# A nanobody against an SseB N-terminal domain protein

The surface this nanobody covers combines hydrophobic strand residues, exposed loops and two helical stretches. It belongs to an SseB protein N-terminal domain-containing protein from Desulfuromonas. All structures and binding effects described here come from computation, and none is a laboratory measurement.

Target sequence: MTELDQALADYIEDEQKQGAFYDLVLNTKFYIPVYDEDKENVGKKDIQKDDSIEPVILESEGNHYLMMFENEERLSGWAKEQVSFVVLPGFVIVQMTPEKLYWAMNMGTDYQKQFVPEEISWLKDVVQQNLDEQEGAGEE

Starting nanobody: QVQLVESGGALVQPGGSLRLSCAASGFTHPITVARWYRQAPGKEREWVAGMAIEYGFVSYEDSVKGRFTISRDDARNTVYLQMNSLKPEDTAVYYCNVISRREYWGQGTQVTVSS

Folding the sequences together gives this model.
Amino acid sequence: MTELDQALADYIEDEQKQGAFYDLVLNTKFYIPVYDEDKENVGKKDIQKDDSIEPVILESEGNHYLMMFENEERLSGWAKEQVSFVVLPGFVIVQMTPEKLYWAMNMGTDYQKQFVPEEISWLKDVVQQNLDEQEGAGEE
Amino acid sequence: QVQLVESGGALVQPGGSLRLSCAASGFTHPITVARWYRQAPGKEREWVAGMAIEYGFVSYEDSVKGRFTISRDDARNTVYLQMNSLKPEDTAVYYCNVISRREYWGQGTQVTVSS
Repeated sequence: MTELDQALADYIEDEQKQGAFYDLVLNTKFYIPVYDEDKENVGKKDIQKDDSIEPVILESEGNHYLMMFENEERLSGWAKEQVSFVVLPGFVIVQMTPEKLYWAMNMGTDYQKQFVPEEISWLKDVVQQNLDEQEGAGEE
Repeated sequence: QVQLVESGGALVQPGGSLRLSCAASGFTHPITVARWYRQAPGKEREWVAGMAIEYGFVSYEDSVKGRFTISRDDARNTVYLQMNSLKPEDTAVYYCNVISRREYWGQGTQVTVSS
């Protein structure tokens, strides 16, 4: 049971808790499985030189899902093996999500949640609004 | 003054290649996310490719995956979109978009794929 798990559970029981849940999502660092061809060093992919790292995208019933997990244990449990991954905060993931992509968070746990594109689009607006407020309050 | 200037748009035959450039100047904070969008006549602007620069993480719209590559040259503060195996459906105005504490847009460059 993590803080994010509790926030999801609270939101399910009380819609007025959605703000706290989504704030945590945006500030949580997620483990995202990535394609890793012939590398023997399976695991975290962080600082890179001249390489581009692409996420694993799954298709189900015509929809495409970005897989994301709160920790390596949950990722490995879902994958049934150790896989390569990157760690990104939710607000970066939001900015990197194509318009029609779904999110699948913590799949295979009691705290799984799928995010629909409209929900993610709203999160994009939230992130943009926060950026605009910082710029308006800060420098000119 | 912050500026994003796209270049490289052209008329090209189907199956051809183009490289778009987005030169960034006047930024006082690091660019953290770079993106390419496109807008075809009569359609909504759509996300094409993105790069989370600090993390080396890239993502592509499904229809361009395997054909388009986003990249960056830190020394020139320039973002690229390499577009291979171009199709008539790729015809659009392509826009550079970056996050540097806030969102900035370029003016766009026209790509036309036609016989």

Residues are numbered sequentially along each chain, without an antibody numbering scheme. Each design makes one or two replacements in the current lead, initially the starting nanobody, and is compared with it.

## CDR2 and its neighbours

The design with V58I scores below the current lead. The binder's Val58 packs against target Ser52 and Glu54 and forms a backbone hydrogen bond with Ile53. Ile58 instead contacts target Ile47, and both its own bond to Ile53 and that of binder Gly56 disappear. The extra carbon probably disturbs the pairing of the two backbones.

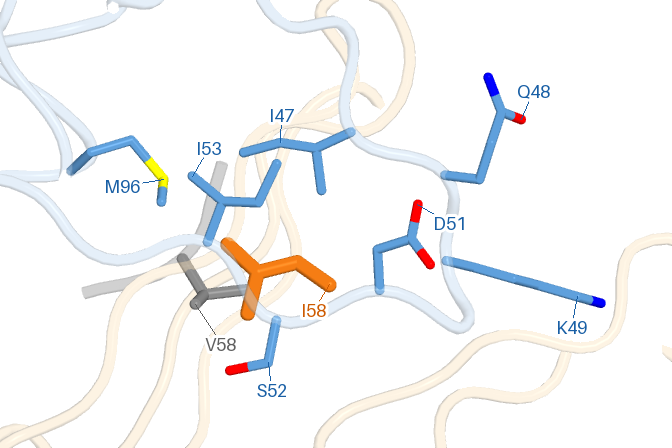
V58I near target Ile47, Ser52 and Ile53, with the old side chain gray, the new one orange and target residues blue. Only one of the repeated predictions is pictured each time, with dashes for its possible hydrogen bonds; the text follows the consensus of the predictions, so the two can differ.

With G50N, predicted affinity decreases sharply. Gly50 in CDR2 only grazes target Met96, and the asparagine design has no reliable pose to inspect. One possibility is that there is too little room for an amide side chain.

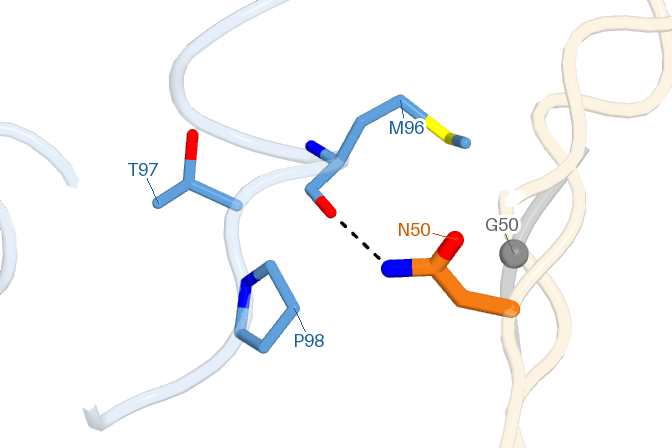
G50N beside target Met96, Thr97 and Pro98.

Pairing R35Y with G50S gives a design that is far inferior by the score. Arg35 in CDR1 normally hydrogen-bonds to the backbone of target Gln95, which a shorter, rigid tyrosine may be unable to reach, while serine again adds bulk at position 50. No dependable pose emerges, and the two effects cannot be separated.

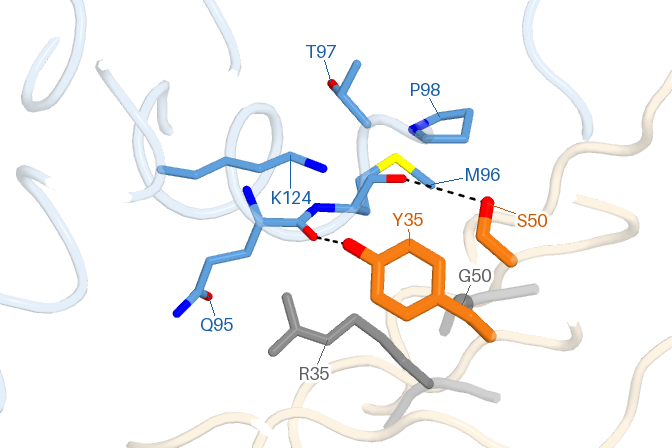
R35Y and G50S with target Gln95, Met96, Thr97 and Pro98.

## CDR1 at the Gln95 helix

V33I outperforms the current lead in silico and is carried forward. Valine and isoleucine both pack against target Gln95, and binder Ser59 now gains a hydrogen bond to the backbone of target Met96. The slightly larger side chain may seat the nanobody more snugly on this helix.

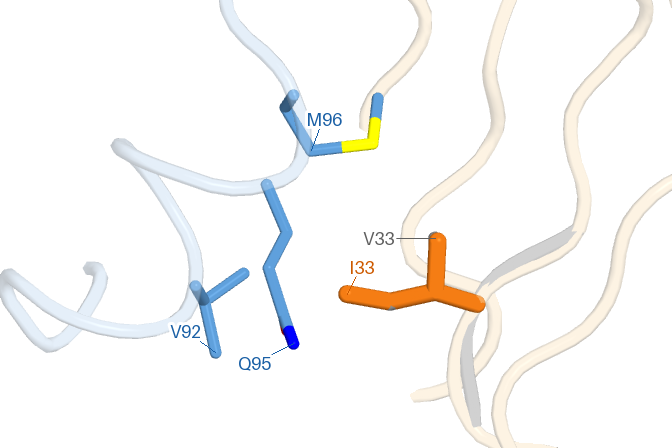
V33I next to target Val92, Gln95 and Met96.

## The hydrophobic patch and the CDR3 edge

Together, F57M and E103S are predicted to be very harmful. In the current lead, Phe57 of CDR2 lies against target Pro55, Val86, Leu88 and Met96, while Glu103 of CDR3 rests on target Gln128. Flexible methionine may be a poor substitute for a flat ring, but the pose is too uncertain to show what either replacement does.

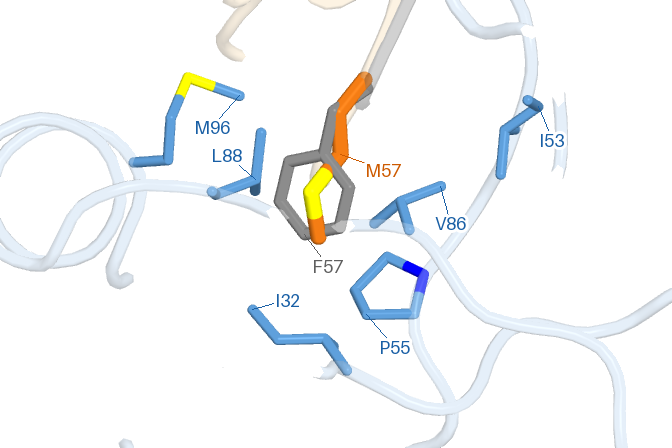
F57M among target Pro55, Val86, Leu88 and Met96.

F57I, again with E103S, also scores far below the current lead. Ile57 keeps target Pro55, Val86 and Leu88 and adds Ile53, but gives up Met96. Ser103 hardly reaches target Gln128. Binder Ile33 picks up Met96, while framework Trp47 loses both its packing on Met96 and a backbone hydrogen bond to target Glu99. Loss of the ring is a plausible cause, but since both designs carry E103S, neither isolates it.

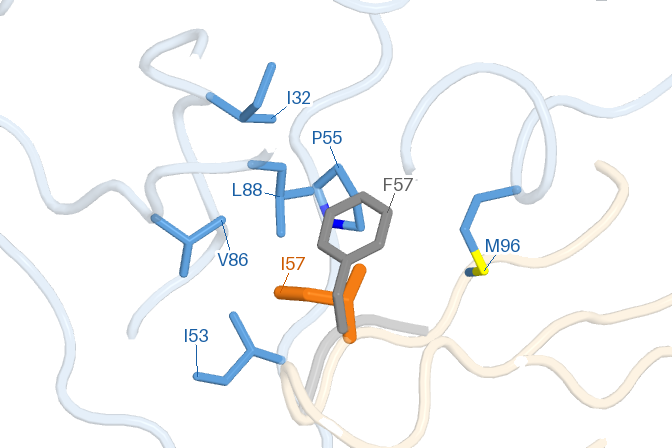
F57I among target Ile53, Pro55, Val86, Leu88 and Met96.

Predicted affinity decreases with I99M in CDR3. Ile99 packs against target Leu131, whereas methionine only brushes Leu131 and Gln95. The bond from binder Ser59 to the target Met96 backbone is also lost. A compact, branched side chain seems to fit here better than a long, flexible one.

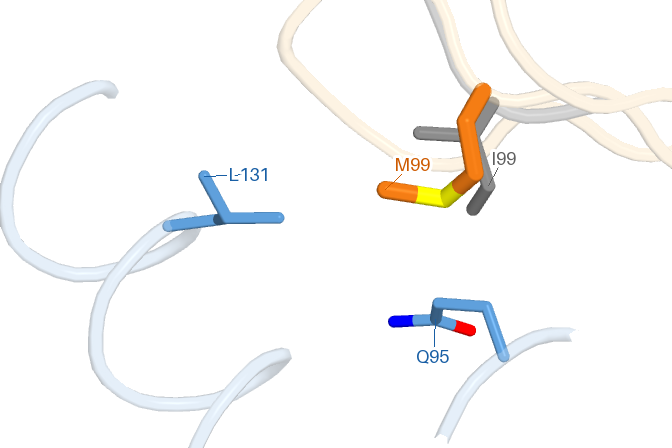
I99M with target Gln95 and Leu131.

The design combining S59T and E103I is superior by the score and becomes the current lead. In CDR2, Thr59 keeps serine's hydrogen bond to the target Met96 backbone and adds packing on Pro55, Met96 and Pro98. Ile103 retains target Gln128 and also reaches Leu131. Elsewhere, binder Phe57 gains target Ile32, and binder Ile99 gains target Gln95. Both replacements offer more nonpolar surface, so either or both may be responsible.

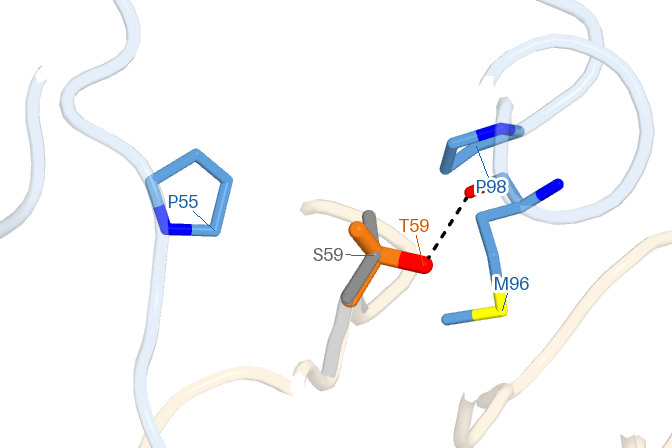
S59T beside target Pro55, Met96 and Pro98.

Y55L with I99Q underperforms badly in silico. The Tyr55 ring in CDR2 covers target Leu88, Pro89 and Val92, whereas leucine sits against Asp46, Val86 and Leu88. Gln99 trades isoleucine's packing on target Gln95 for a hydrogen bond, and binder Arg101 gains a salt bridge to target Glu139. These polar contacts apparently do not compensate for the altered packing, though the cost cannot be assigned to one replacement.

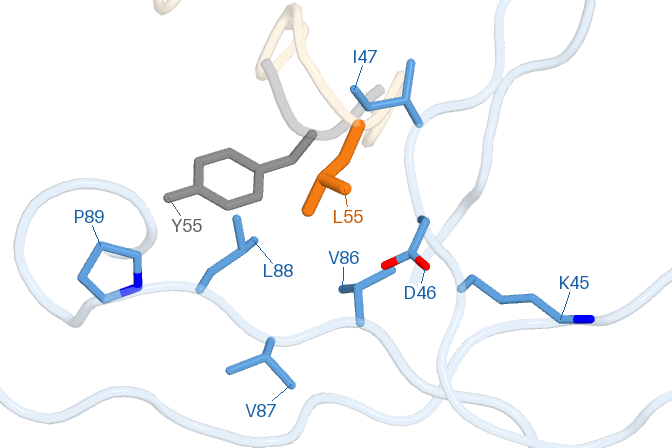
Y55L near target Asp46, Val86, Leu88 and Pro89.

## CDR2 around Met96 and Leu88

Predicted affinity increases with T59V, and this design takes over as the current lead. Valine has nearly the shape of threonine, with a methyl in place of the hydroxyl. It keeps the packing on target Pro55, Met96 and Pro98 but loses the hydrogen bond, suggesting that this nonpolar spot does not need one.

The framework contacts change too. Binder Tyr37 now packs on and hydrogen-bonds to target Glu99, and binder Lys65 forms a salt bridge with target Glu54. Meanwhile, binder Trp47 loses its contacts with target Gln95 and Glu99, and binder Ile103 leaves target Leu131. The net gain may partly reflect this rearrangement.

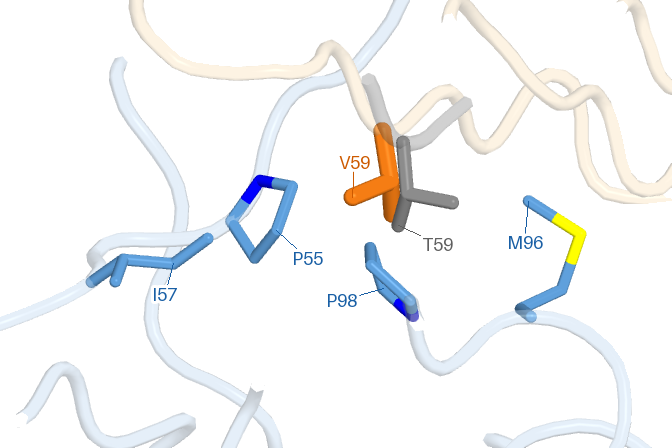
T59V among target Pro55, Ile57, Met96 and Pro98.

M51V in CDR2 scores about level with the current lead and is not kept. Both side chains make only slight contact with target Met96, which may explain the tolerance. Binder Trp47 and Ile103 regain target Gln95 and Leu131, respectively, without a clear benefit.

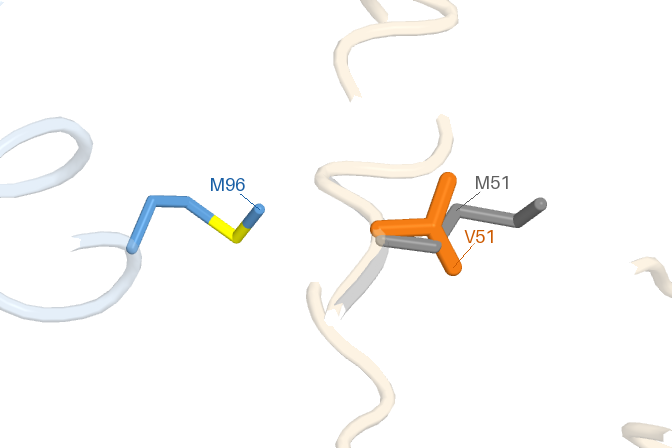
M51V near target Met96.

Y55I is predicted to be harmless but brings no gain, so tyrosine stays. Like leucine before it, isoleucine contacts target Asp46, Val86 and Leu88 and leaves Pro89 and Val92. Binder Ile33 picks up Val92, Trp47 and Ile103 again reach target Gln95 and Leu131, and Tyr37 stops packing on target Glu99. The ring therefore appears dispensable. This hints that I99Q drove the earlier paired loss, although both the residue at 55 and the parent design differ.

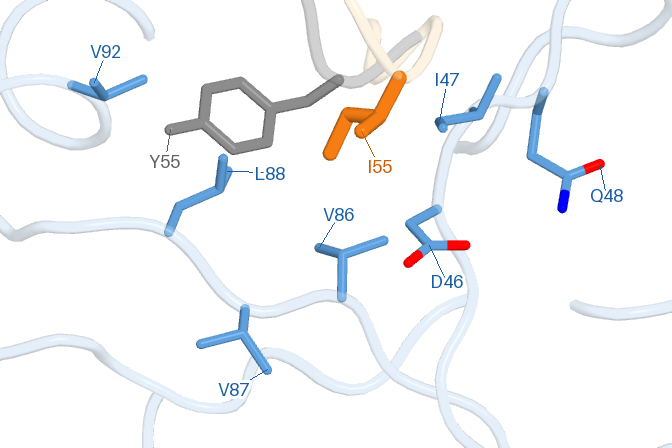
Y55I near target Asp46, Val86, Leu88 and Val92.

V59I leaves predicted affinity essentially unchanged, and valine is retained. Isoleucine packs on the same target residues, Pro55, Met96 and Pro98, so the extra carbon seems to fit without adding anything useful.

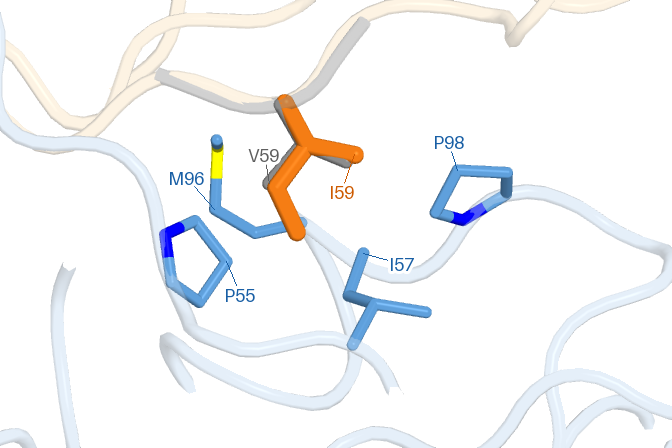
V59I among target Pro55, Ile57, Met96 and Pro98.

## Polar contacts and the rim

The R35K design is neither superior nor inferior by the score, and arginine remains. In the current lead, Arg35 hydrogen-bonds to both the backbone and the side chain of target Gln95. Lysine keeps only the backbone bond, which suggests that a long donor reaching the backbone is sufficient.

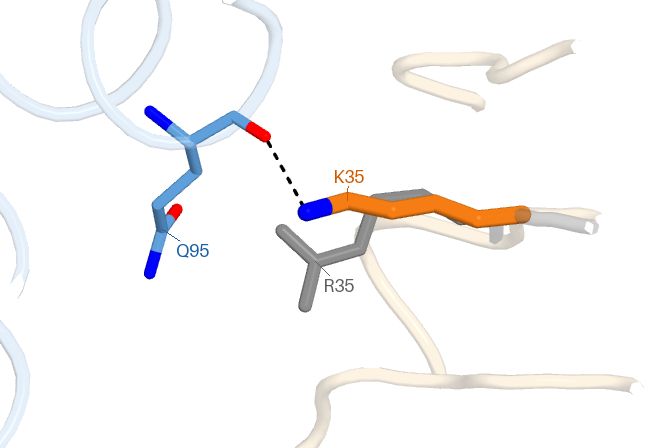
R35K facing target Gln95.

In silico, R101K performs much like the current lead and is not adopted. Arg101 in CDR3 packs on target Glu135, while lysine just skims Glu135 and Leu131. The positive charge is preserved beside the target's acidic tail, and the lost packing seems to matter little.

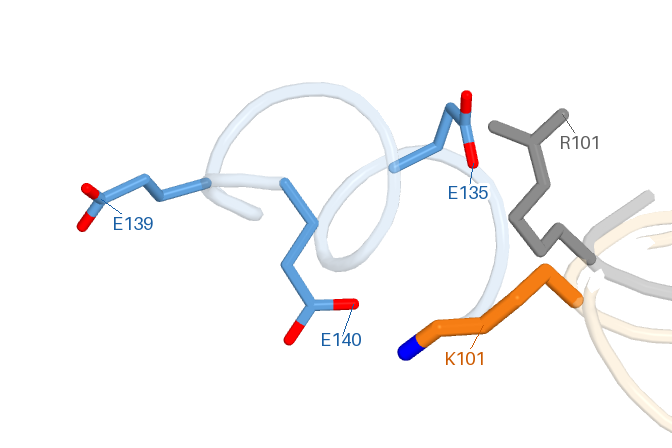
R101K near target Glu135, Glu139 and Glu140.

Shortening the side chain with I103V makes no clear difference to predicted affinity, so isoleucine stays. Valine still packs on target Gln128, and either branched residue appears adequate.

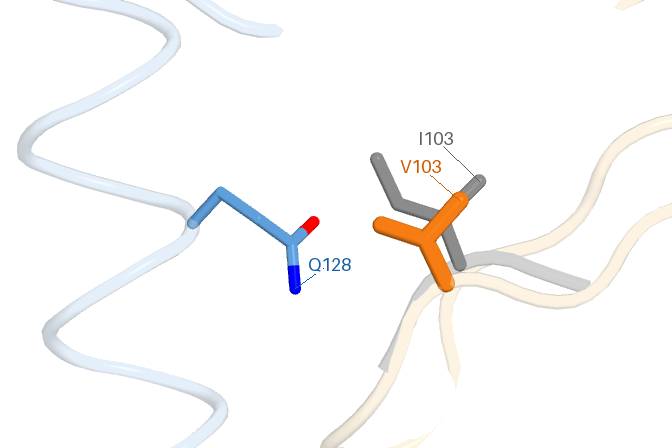
I103V against target Gln128.

G56D scores on a par with the current lead, which keeps its glycine. Asp56 preserves the backbone hydrogen bond to target Ile53, an interaction that needs no particular side chain. The salt bridge between binder Lys65 and target Glu54 disappears at no evident net cost.

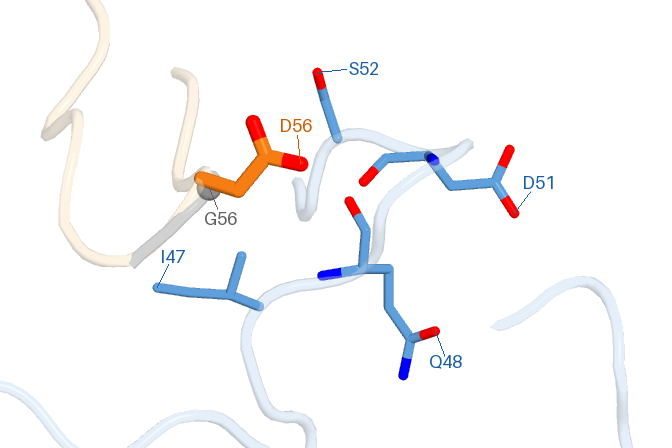
G56D near target Ile47, Gln48, Asp51 and Ser52.

## The resulting complex

The best design overall carries V33I, S59V (by way of threonine) and E103I. It scores far above the starting nanobody, and its interface is predicted with confidence.

Final nanobody: QVQLVESGGALVQPGGSLRLSCAASGFTHPITIARWYRQAPGKEREWVAGMAIEYGFVVYEDSVKGRFTISRDDARNTVYLQMNSLKPEDTAVYYCNVISRRIYWGQGTQVTVSS

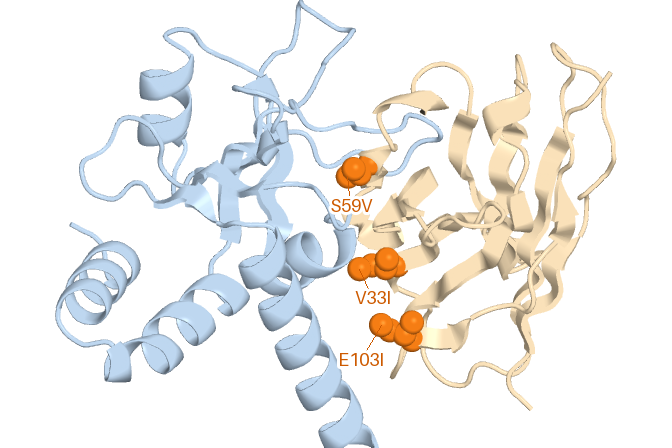
The whole final complex, with the target pale blue, the binder pale orange and side chains that differ from the start shown as orange spheres.

## What this target wants from a binder

The predictions favor close nonpolar packing around target Met96 and Pro55. On the binder, that means isoleucine at 33, valine or isoleucine at 59, and Trp47 lying across target Met96 to Pro98. Phe57, which spans the patch from target Val86 and Leu88 to Met96, is the safest choice at its position, although it was only replaced alongside E103S. Position 55 accepts tyrosine or isoleucine.

The modelled polar anchors are the backbone bonds from binder positions 56 and 58 to target Ile53, and a long donor, arginine or lysine, from position 35 to the target Gln95 backbone. Framework Tyr37 and Lys65 add contacts to target Glu99 and Glu54. In CDR3, the predictions favor isoleucine at 99 and are compatible with isoleucine or valine at 103 and either arginine or lysine at 101.

The replacements to avoid, by these computations, are asparagine for Gly50, isoleucine for Val58 and methionine for Ile99. Serine at 50 or 103, tyrosine at 35, leucine at 55, methionine or isoleucine at 57 and glutamine at 99 also warrant caution, though each was seen only in a low-scoring pair.